# Nanobody substitutions at the interface with antibiotic biosynthesis monooxygenase

Target, antibiotic biosynthesis monooxygenase: MTYITNVFHMTVEPEALEEFKGLIAQIIALSNKEPETLIYEYSLGQDGRSVHIVERYLTDGVLPHVENTFGPFAERFLKLATIHALYVYGEPPADLRAKLQSFGAVFLAPLAGFARATVAA

Starting nanobody (VHH), numbered sequentially along the chain: QLQLVETGGGLVKPGGSLRLSCVVSGFTISDDNMAWVRQAPGKELEWVSSIINVWGVTYYEDSVKGRFTISTDNAKNTLYLQMSSLKPEDTAVYYCARTEGLFPRARITHWGQGTQVTVSS

Co-folded model of the target and the binder:
């Protein structure tokens, strides 16, 4: 299986955090229905402002998530959060790589390691 | 050959309107992110507006909010800046820019030669 892992670094101001939590709950619920979305996790830093998203997809799942699932929330999301960086792990095909490049991605190719397959239910 | 060509500048009275156009060749505007930046005489380059085309999300510098509108026409591969309620302070050379990133002041990778806008009585 070919995975693409994205890590976003962003900030959310403390006064916006409660509204942000409400918004991402909706996005998370929809993302949970996507069979090609394997990891979709938000984490808050000890400073109470830094937020990281760790996302993992089967390759074909990246653009449907970005365009169809996240798209309706993008305007409000970007009013509440400031994205500082995107790191992309894996070997995206050329067309996907071009789109991620437009987002300002820093690409990291596999060096060593493994990911365990999902345990079937 | 990537090219960005700005047109539509000129002399306009305070309170007037002007529409800048940027015709793009060598890449598809709908696959990328774009911005308008300007430089007034003797001043540093100033970011004006950005559009994140995957979601249609727009950003504006505070002094132009409500007066300027960024948009695209994908069929013509053209970026626009509609300027209304123009002020003498808007006098500058305006540049169309291709950017990388999901935030308002993303890195500029390419820009055009600029078009002069002069707001004067």
């Amino acid at each position: 299986m070919t995975y693409i892992t994205n890590v976003f670094h962003m900030t959310v101001e403390p006064e916006a955090l409660e509204e942000f939590k409400g918004l991402i709950a909706q996005i998370i619920a929809l993302s949970n229905k996507e069979p090609e979305t394997l990891i979709y996790e938000y984490s808050l830093g000890q400073d109470g402002r830094s937020v990281h998203i760790v996302e993992r997809y089967l390759t074909d799942g990246v653009l449907p998530h970005v365009e169809n699932t996240f798209g309706p929330f993008a305007e409000r999301f970007l009013k509440l959060a400031t994205i500082h960086a995107l790191y992309v792990y894996g070997e995206p095909p050329a067309d996907l790589r071009a789109k991620l490049q437009s987002f300002g991605a820093v690409f990291l190719a596999p060096l060593a390691g493994f990911a365990r397959a999902t345990v079937a239910a | 050959q990537l090219q960005l060509v700005e047109t539509g500048g000129g002399l306009v009275k305070p309170g007037g309107s002007l529409r800048l156009s940027c015709v793009v060749s060598g890449f598809t505007i709908s696959d990328d992110n774009m911005a308008w930046v300007r430089q007034a005489p003797g001043k540093e380059l100033e970011w004006v507006s950005s559009i994140i085309n995957v979601w249609g999300v727009t950003y504006y510098e505070d002094s132009v909010k409500g007066r300027f509108t960024i948009s695209t026409d994908n069929a013509k591969n053209t970026l626009y800046l509609q300027m209304s309620s123009l002020k003498p302070e808007d006098t500058a050379v305006y540049y169309c820019a291709r950017t990388e990133g999901l935030f308002p002041r993303a890195r500029i990778t390419h820009w055009g030669q600029g078009t002069q806008v002069t707001v004067s009585s």

All structures and outcomes were predicted by computation, and none was measured experimentally.

## Side chains of CDR2 and CDR1

In round 1, Trp55→Phe on its own was predicted to disfavor binding, and the starting design remained the template. Trp55, in CDR2, had lain against target Val66, Phe70, Ala74 and Leu78 and formed a hydrogen bond to the Val66 backbone. Phenylalanine kept most of this packing and added target Gly71, but lost Leu78 and the hydrogen bond. Its smaller ring has no NH donor, which probably made it a less complete match for this helical surface.

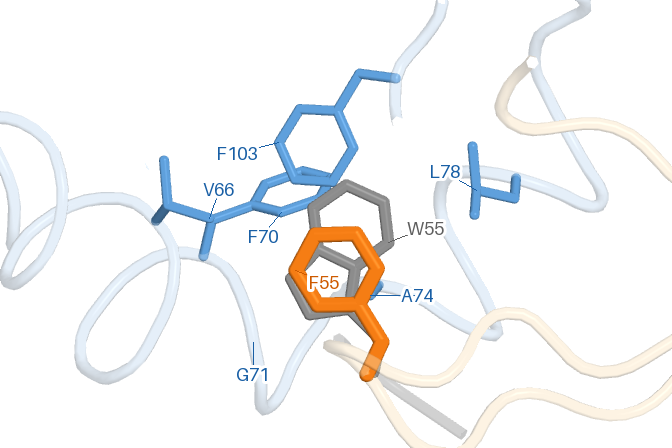
Trp55→Phe near target Val66, Phe70, Ala74 and Leu78, with the old side chain in gray, the new one in orange and target residues in blue. Throughout, dashed lines are the polar contacts of just the one model drawn; the text follows the consensus of the predictions, so the two can differ.

The Tyr59→His variant of round 2 was predicted to bind about as well as the template and was not kept. Either ring at this CDR2 position only grazed target Leu78, consistent with a peripheral role. Binder Val57 lost its own contact with Leu78 at no evident cost.

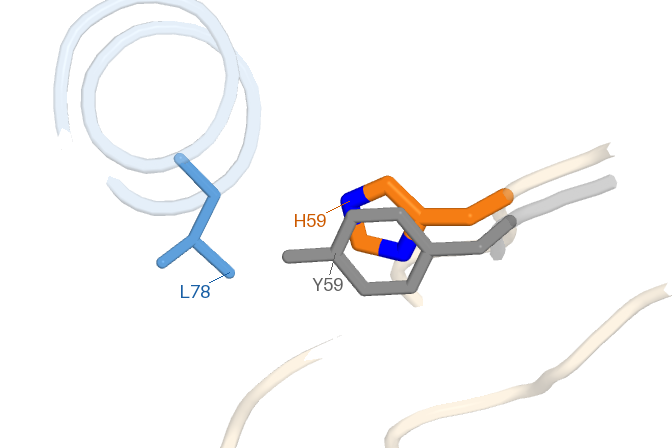
Tyr59→His beside target Leu78.

In round 3, Asp32→Ala tightened the modelled hold on the target, and the variant became the template. The CDR1 aspartate had made only marginal contact with target Ser102, and alanine had no persistent target contact, so the contacts did not explain the gain. One possibility is that it helped to remove a carboxylate that lay near the interface without a partner.

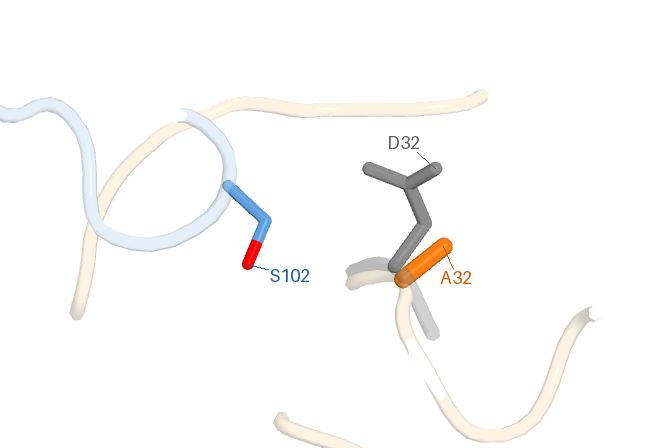
Asp32→Ala beside target Ser102.

The Asp31→Gln/Trp55→Tyr form of round 4 performed far worse than the template in the predictions and was set aside. In CDR1, the neutral Gln31 lost the salt bridge that aspartate had made with target Lys99. Tyr55 preserved a hydrogen bond to the target Val66 backbone and reached target Phe103, but no longer packed against Val66 or Leu78. Binder Val57 also parted from target Leu78. A charge pair and hydrophobic packing were lost together, so the decline could not be assigned to either substitution.

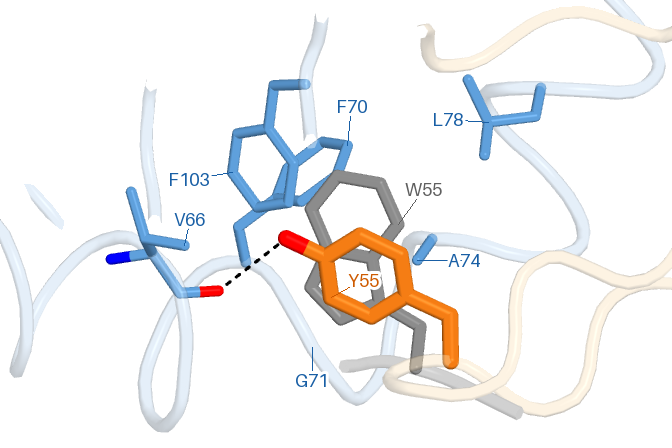
Trp55→Tyr among target Val66, Phe70, Ala74, Leu78 and Phe103.

## Binder Leu102 and the CDR2 tip

Taken alone, Leu102→Ser in round 5 appeared to weaken predicted binding, and the template was retained. This CDR3 leucine had rested against target Ile83, in a strand, and target Phe103, in a helix. Serine replaced both contacts with a hydrogen bond to the Ile83 backbone. Binder Trp55 and binder Phe103 gained contact with the target's Phe103, while binder Val57 lost target Leu78. The new interactions apparently could not replace a nonpolar side chain spanning two hydrophobic residues.

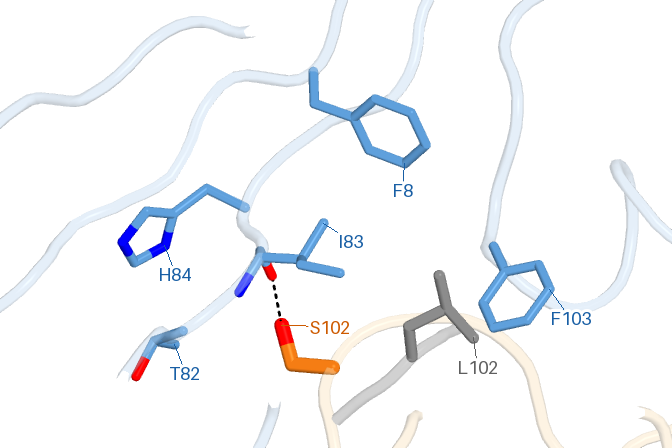
Leu102→Ser near target Phe8, Ile83, His84 and Phe103.

In round 6, the Trp55→Gly variant was computed to bind less well and was not carried forward. Without a side chain, position 55 merely brushed target Gly71 and Ala74, and the indole's packing and hydrogen bond were gone. Nearby contacts shifted: binder Asn53 gained packing and a backbone hydrogen bond with target Lys99, binder Val54 met target Val66, and binder Asp31 lost its salt bridge. The cost therefore may have extended beyond the missing ring.

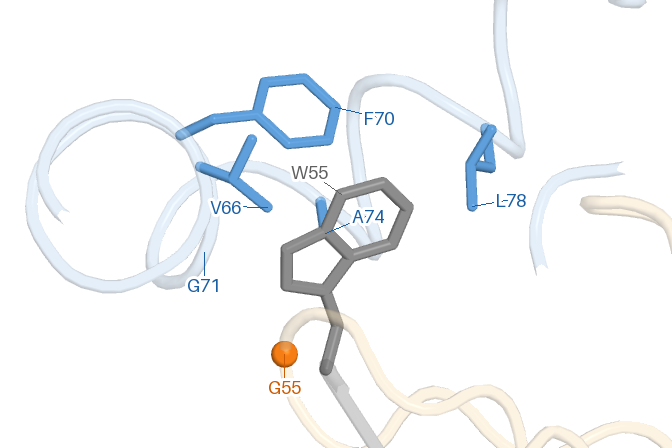
Trp55→Gly opposite target Val66, Phe70, Gly71, Ala74 and Leu78.

Asn53→Val, in round 7, left the predicted hold on the target tighter and was incorporated into the template. Neither residue at this CDR2 position contacted the target consistently. Elsewhere, however, binder Ser30 gained a backbone hydrogen bond to target Lys99, Asp31 packed against target Ala98, and Trp55 reached target Phe103. The benefit seemed indirect, perhaps because the β-branched valine favored a loop shape that seated the surrounding residues better.

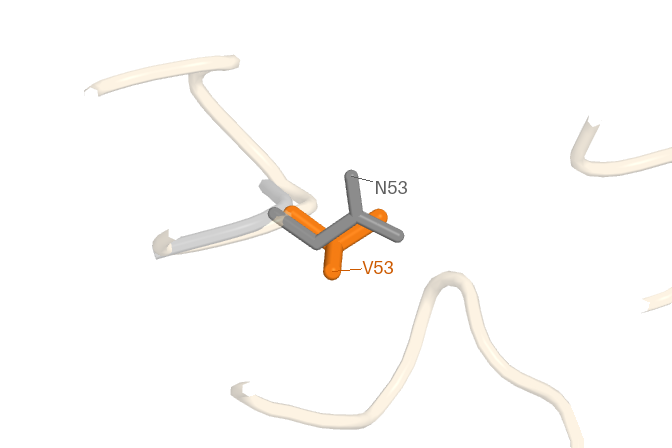
Asn53→Val, with no target residue near enough to be drawn.

## Polar and nonpolar contacts across the three loops

In round 8, the Asn33→Tyr/Val57→Arg form was predicted to perform far worse than the template and was dropped. Asn33 in CDR1 had formed a hydrogen bond to the backbone of target Ser102, and Val57 in CDR2 had packed against target Ala74 and Glu75. The variant could not be placed reliably on the target, so its contacts were unknown. Either of the much larger side chains might have crowded a closely fitted site.

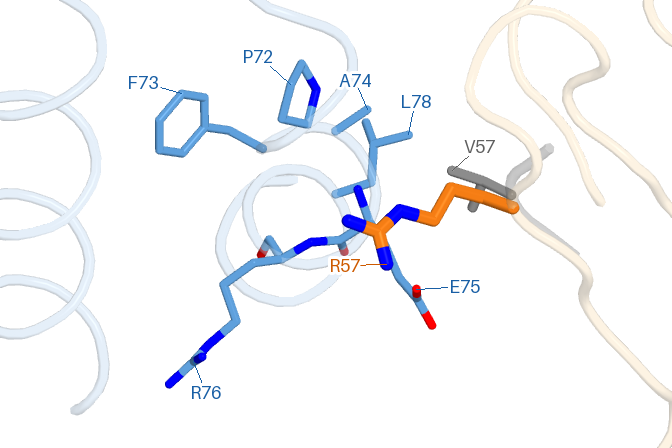
Val57→Arg near target Ala74, Glu75 and Leu78, with the variant laid onto the earlier design's pose.

Taken together, Glu100→Ser/Leu102→Gln in round 9 strongly disfavored predicted binding, and neither was kept. In the template's CDR3, Glu100 had packed against and hydrogen-bonded to target Gln101, while Leu102 covered target Ile83 and Phe103. No dependable binding geometry emerged for the variant. A penalty for a polar residue at binder position 102 would agree with round 5, although its share could not be separated from that of Ser100.

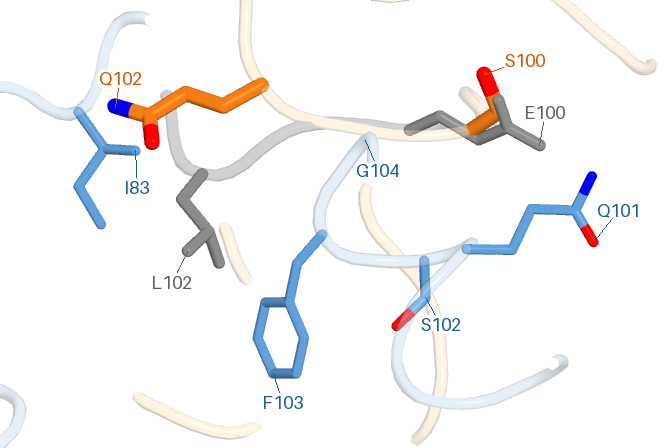
Glu100→Ser/Leu102→Gln near target Ile83, Gln101, Ser102 and Phe103.

The Val54→Phe variant of round 10 was expected to bind more weakly, so valine stayed. This CDR2 valine had contacted target Phe103, whereas the larger ring lay against target Val66, Glu67 and Lys99. In CDR1, the backbone hydrogen bond from Ser30 to target Lys99 and the packing of Asp31 against target Ala98 both disappeared. The added bulk seemed to find new partners at the expense of the neighboring loop.

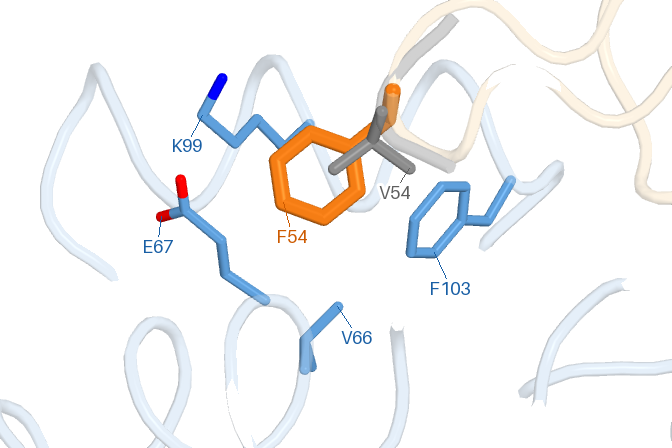
Val54→Phe among target Val66, Glu67, Lys99 and Phe103.

In round 11, Trp55→Phe, now made on the template carrying Ala32 and Val53, left the modelled hold far looser and was rejected. Phenylalanine retained target Val66, Phe70, Gly71, Ala74 and Phe103 as packing partners. As in round 1, it lost target Leu78 and the hydrogen bond to the Val66 backbone. The repeated pattern suggested that aromatic character was insufficient without the reach and the donor of the indole.

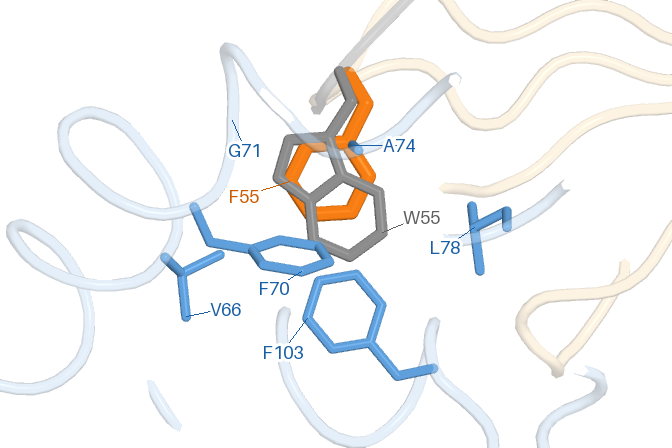
Trp55→Phe among target Val66, Phe70, Gly71, Ala74, Leu78 and Phe103.

The Asp31→Gln form of round 12 fared worse than the template in the predictions and was not adopted. Aspartate had packed against target Ala98 and Lys99, with a salt bridge to Lys99 and a backbone hydrogen bond to target Ser102. Glutamine kept only Ala98 from this set and formed a hydrogen bond to target Asp95. Binder Ser30 also lost its bond to Lys99, while Val54 gained contact with target Glu67. With the substitution now isolated from its round 4 partner, a neutral amide appeared to be a poor replacement for a charge facing lysine.

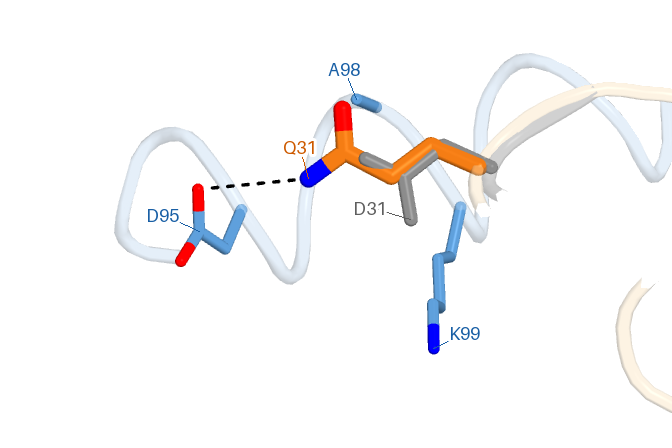
Asp31→Gln near target Asp95, Ala98 and Lys99.

## CDR3 and the edge of CDR1

In round 13, Thr99→Val/Gly101→Glu was predicted to disfavor binding strongly, and the template stood. Binder Thr99 had only skimmed target Ser102, whereas Gly101 had formed a backbone-to-backbone hydrogen bond with it. The variant's position on the target was too uncertain for contacts to be assigned. Such a close main-chain approach may leave little room for glutamate, but a contribution from Val99 could not be excluded.

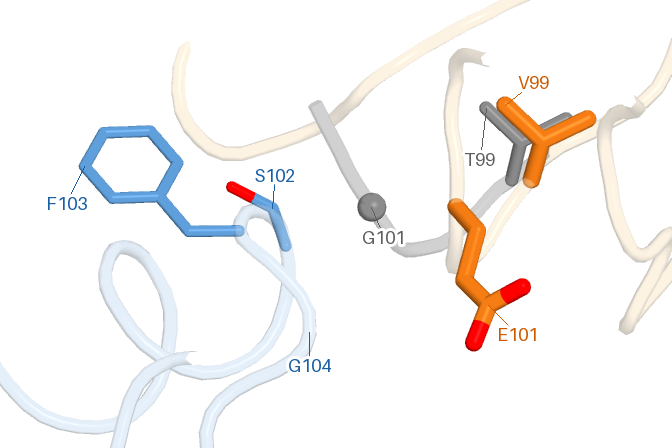
Thr99→Val/Gly101→Glu near target Ser102, Phe103 and Gly104, with the variant laid onto the earlier design's pose.

The Phe103→Glu/Ile108→Val variant of round 14 was predicted to bind better and became the template. The binder's Phe103 had packed against target Ile83 and His84, while glutamate made only glancing contact with Ile83. Neither isoleucine nor valine at position 108 had a steady target partner. Because direct packing decreased, the contacts did not account for the improvement. A change in the shape or solvation of CDR3 was possible, and neither substitution could be credited alone.

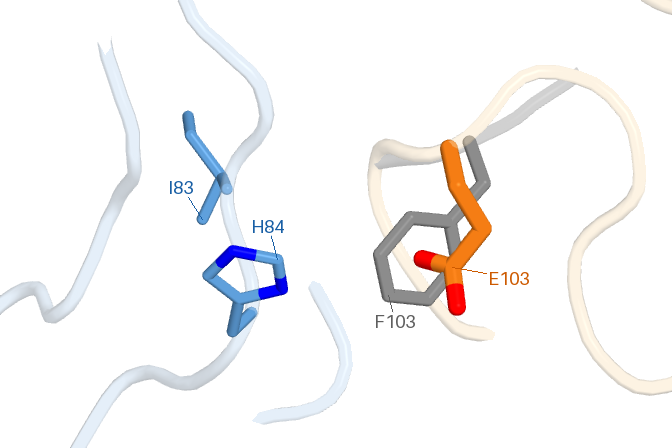
Binder Phe103→Glu beside target Ile83 and His84.

Gly101→Gln, in round 15, greatly loosened the computed hold on the target, and glycine was retained. The main-chain hydrogen bond with target Ser102 survived. The adjacent binder Glu100 lost its packing against target Gln101 and gained a main-chain hydrogen bond with target Gly104. These modest changes did not readily explain so large a decline. Together with round 13, the result suggested that the loop depended on glycine's small size or on backbone angles unfavorable to other residues.

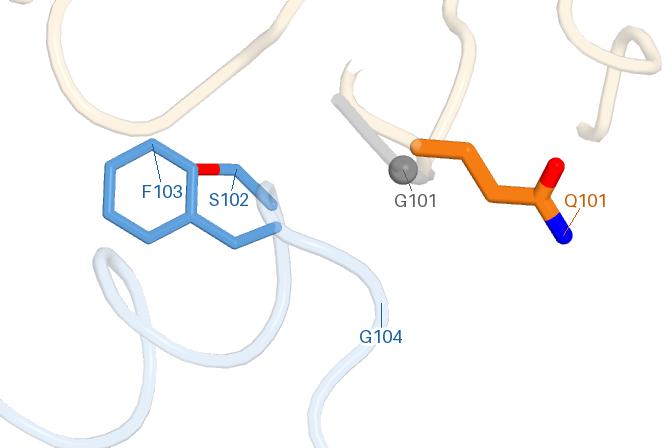
Gly101→Gln near target Ser102, Phe103 and Gly104.

In round 16, the Ser30→Trp/Glu100→His form was predicted to perform on a par with the template, which was left unchanged. In CDR1, Trp30 kept the backbone hydrogen bond to target Lys99 and added packing and a hydrogen bond with target Glu67. His100 lost glutamate's hydrogen bond to target Gln101 but packed against both Gln101 and Ser102. Binder Asp31 and Asn33 also gained contacts with target Ser102. Gains and losses may have cancelled, or both positions may simply have been tolerant.

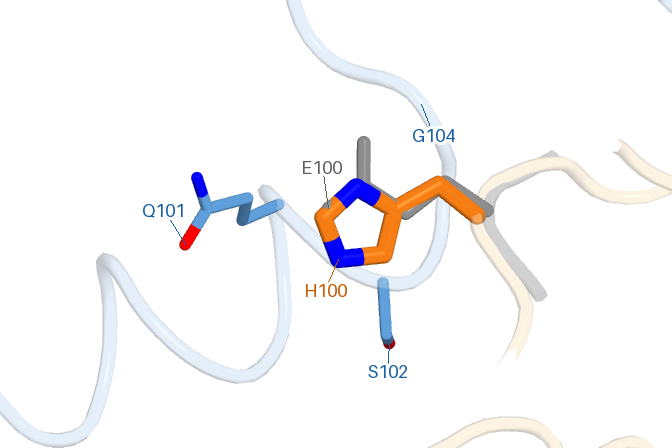
Glu100→His near target Gln101, Ser102 and Gly104.

## CDR2 against the helical surface around target Ala74

As a pair, Gly56→Asp/Val57→Ile in round 17 appeared neutral for predicted binding and was not carried forward. Position 56 had no persistent target contact before or after, and isoleucine met target Ala74 and Glu75 just as valine had. Binder Asp31 gained a backbone hydrogen bond to target Ser102, while Leu102 lost contact with target Ile83. The slightly larger β-branched residue seemed to be accommodated without finding additional partners.

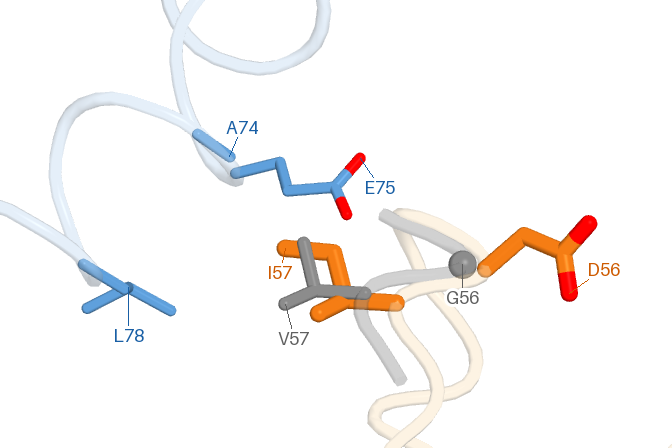
Gly56→Asp/Val57→Ile near target Ala74, Glu75 and Leu78.

In round 18, the Trp55→Val variant was predicted to bind far more weakly and was discarded. Valine reached only target Gly71 and Ala74, giving up Val66, Phe70, Leu78 and Phe103 along with the hydrogen bond to the Val66 backbone. New packing between binder Asn33 and target Ser102 evidently did not compensate. Although hydrophobic, valine was probably too short to span the surface that tryptophan covered.

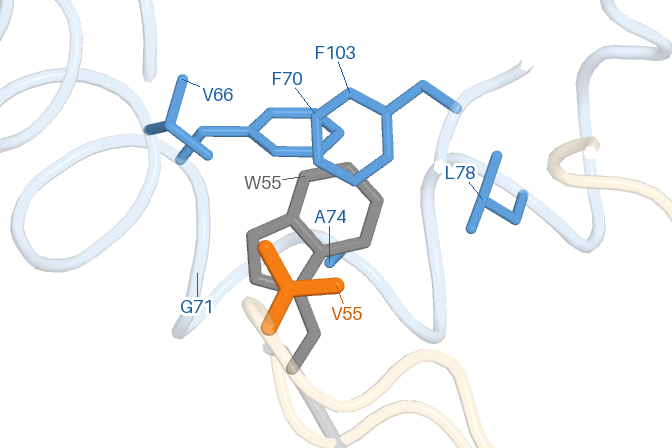
Trp55→Val opposite target Val66, Phe70, Gly71, Ala74, Leu78 and Phe103.

## The interface as a whole

The best design of the series was the round 14 variant, carrying Asp32→Ala/Asn53→Val/Phe103→Glu/Ile108→Val. It was predicted to bind far better than the starting nanobody, and its interface was modelled with confidence.

Final sequence: QLQLVETGGGLVKPGGSLRLSCVVSGFTISDANMAWVRQAPGKELEWVSSIIVVWGVTYYEDSVKGRFTISTDNAKNTLYLQMSSLKPEDTAVYYCARTEGLEPRARVTHWGQGTQVTVSS

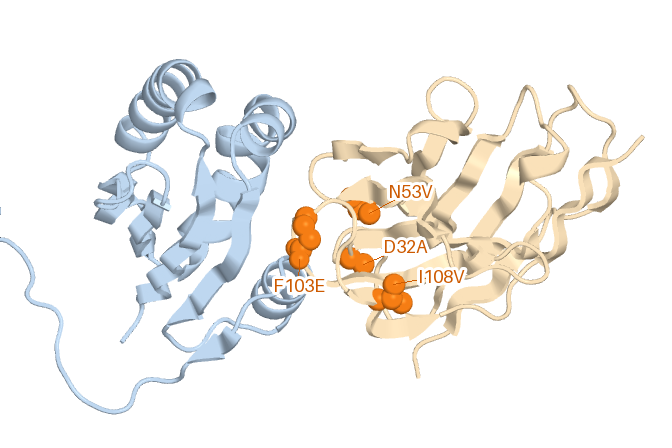
The final complex, with the target in pale blue, the binder in pale orange and the side chains that differ from the start as orange spheres.

The predictions favored a binder that covered the target's hydrophobic surface with both CDR2 and CDR3. Tryptophan was preferred at position 55, where it combined a hydrogen bond to the target Val66 backbone with packing that extended to Leu78, a contact that every replacement lost. Compact aliphatic residues suited the flanks, with Val54 against target Phe103 and valine or isoleucine at 57 against target Ala74 and Glu75. Position 102 favored nonpolar leucine over target Ile83 and Phe103.

The favored polar contacts lay along target residues 98 to 102. They comprised an acidic side chain at binder position 31 facing target Lys99, a backbone hydrogen bond from position 30 to that lysine, and hydrogen bonds from Asn33 and Gly101 to the target Ser102 backbone. Glu100 engaged target Gln101, although histidine was tolerated there in one paired substitution.

The predictions argued against shrinking Trp55, neutralizing Asp31, placing a bulky ring at 54, making 102 polar or adding a side chain at 101. Large residues at 33 and 57 were disfavored when introduced together. The gains came from positions with little direct contact in the final design: Ala32, Val53 and the Glu103/Val108 pair. The favored approach for this target was therefore to preserve the central contacts and vary the loop residues around them.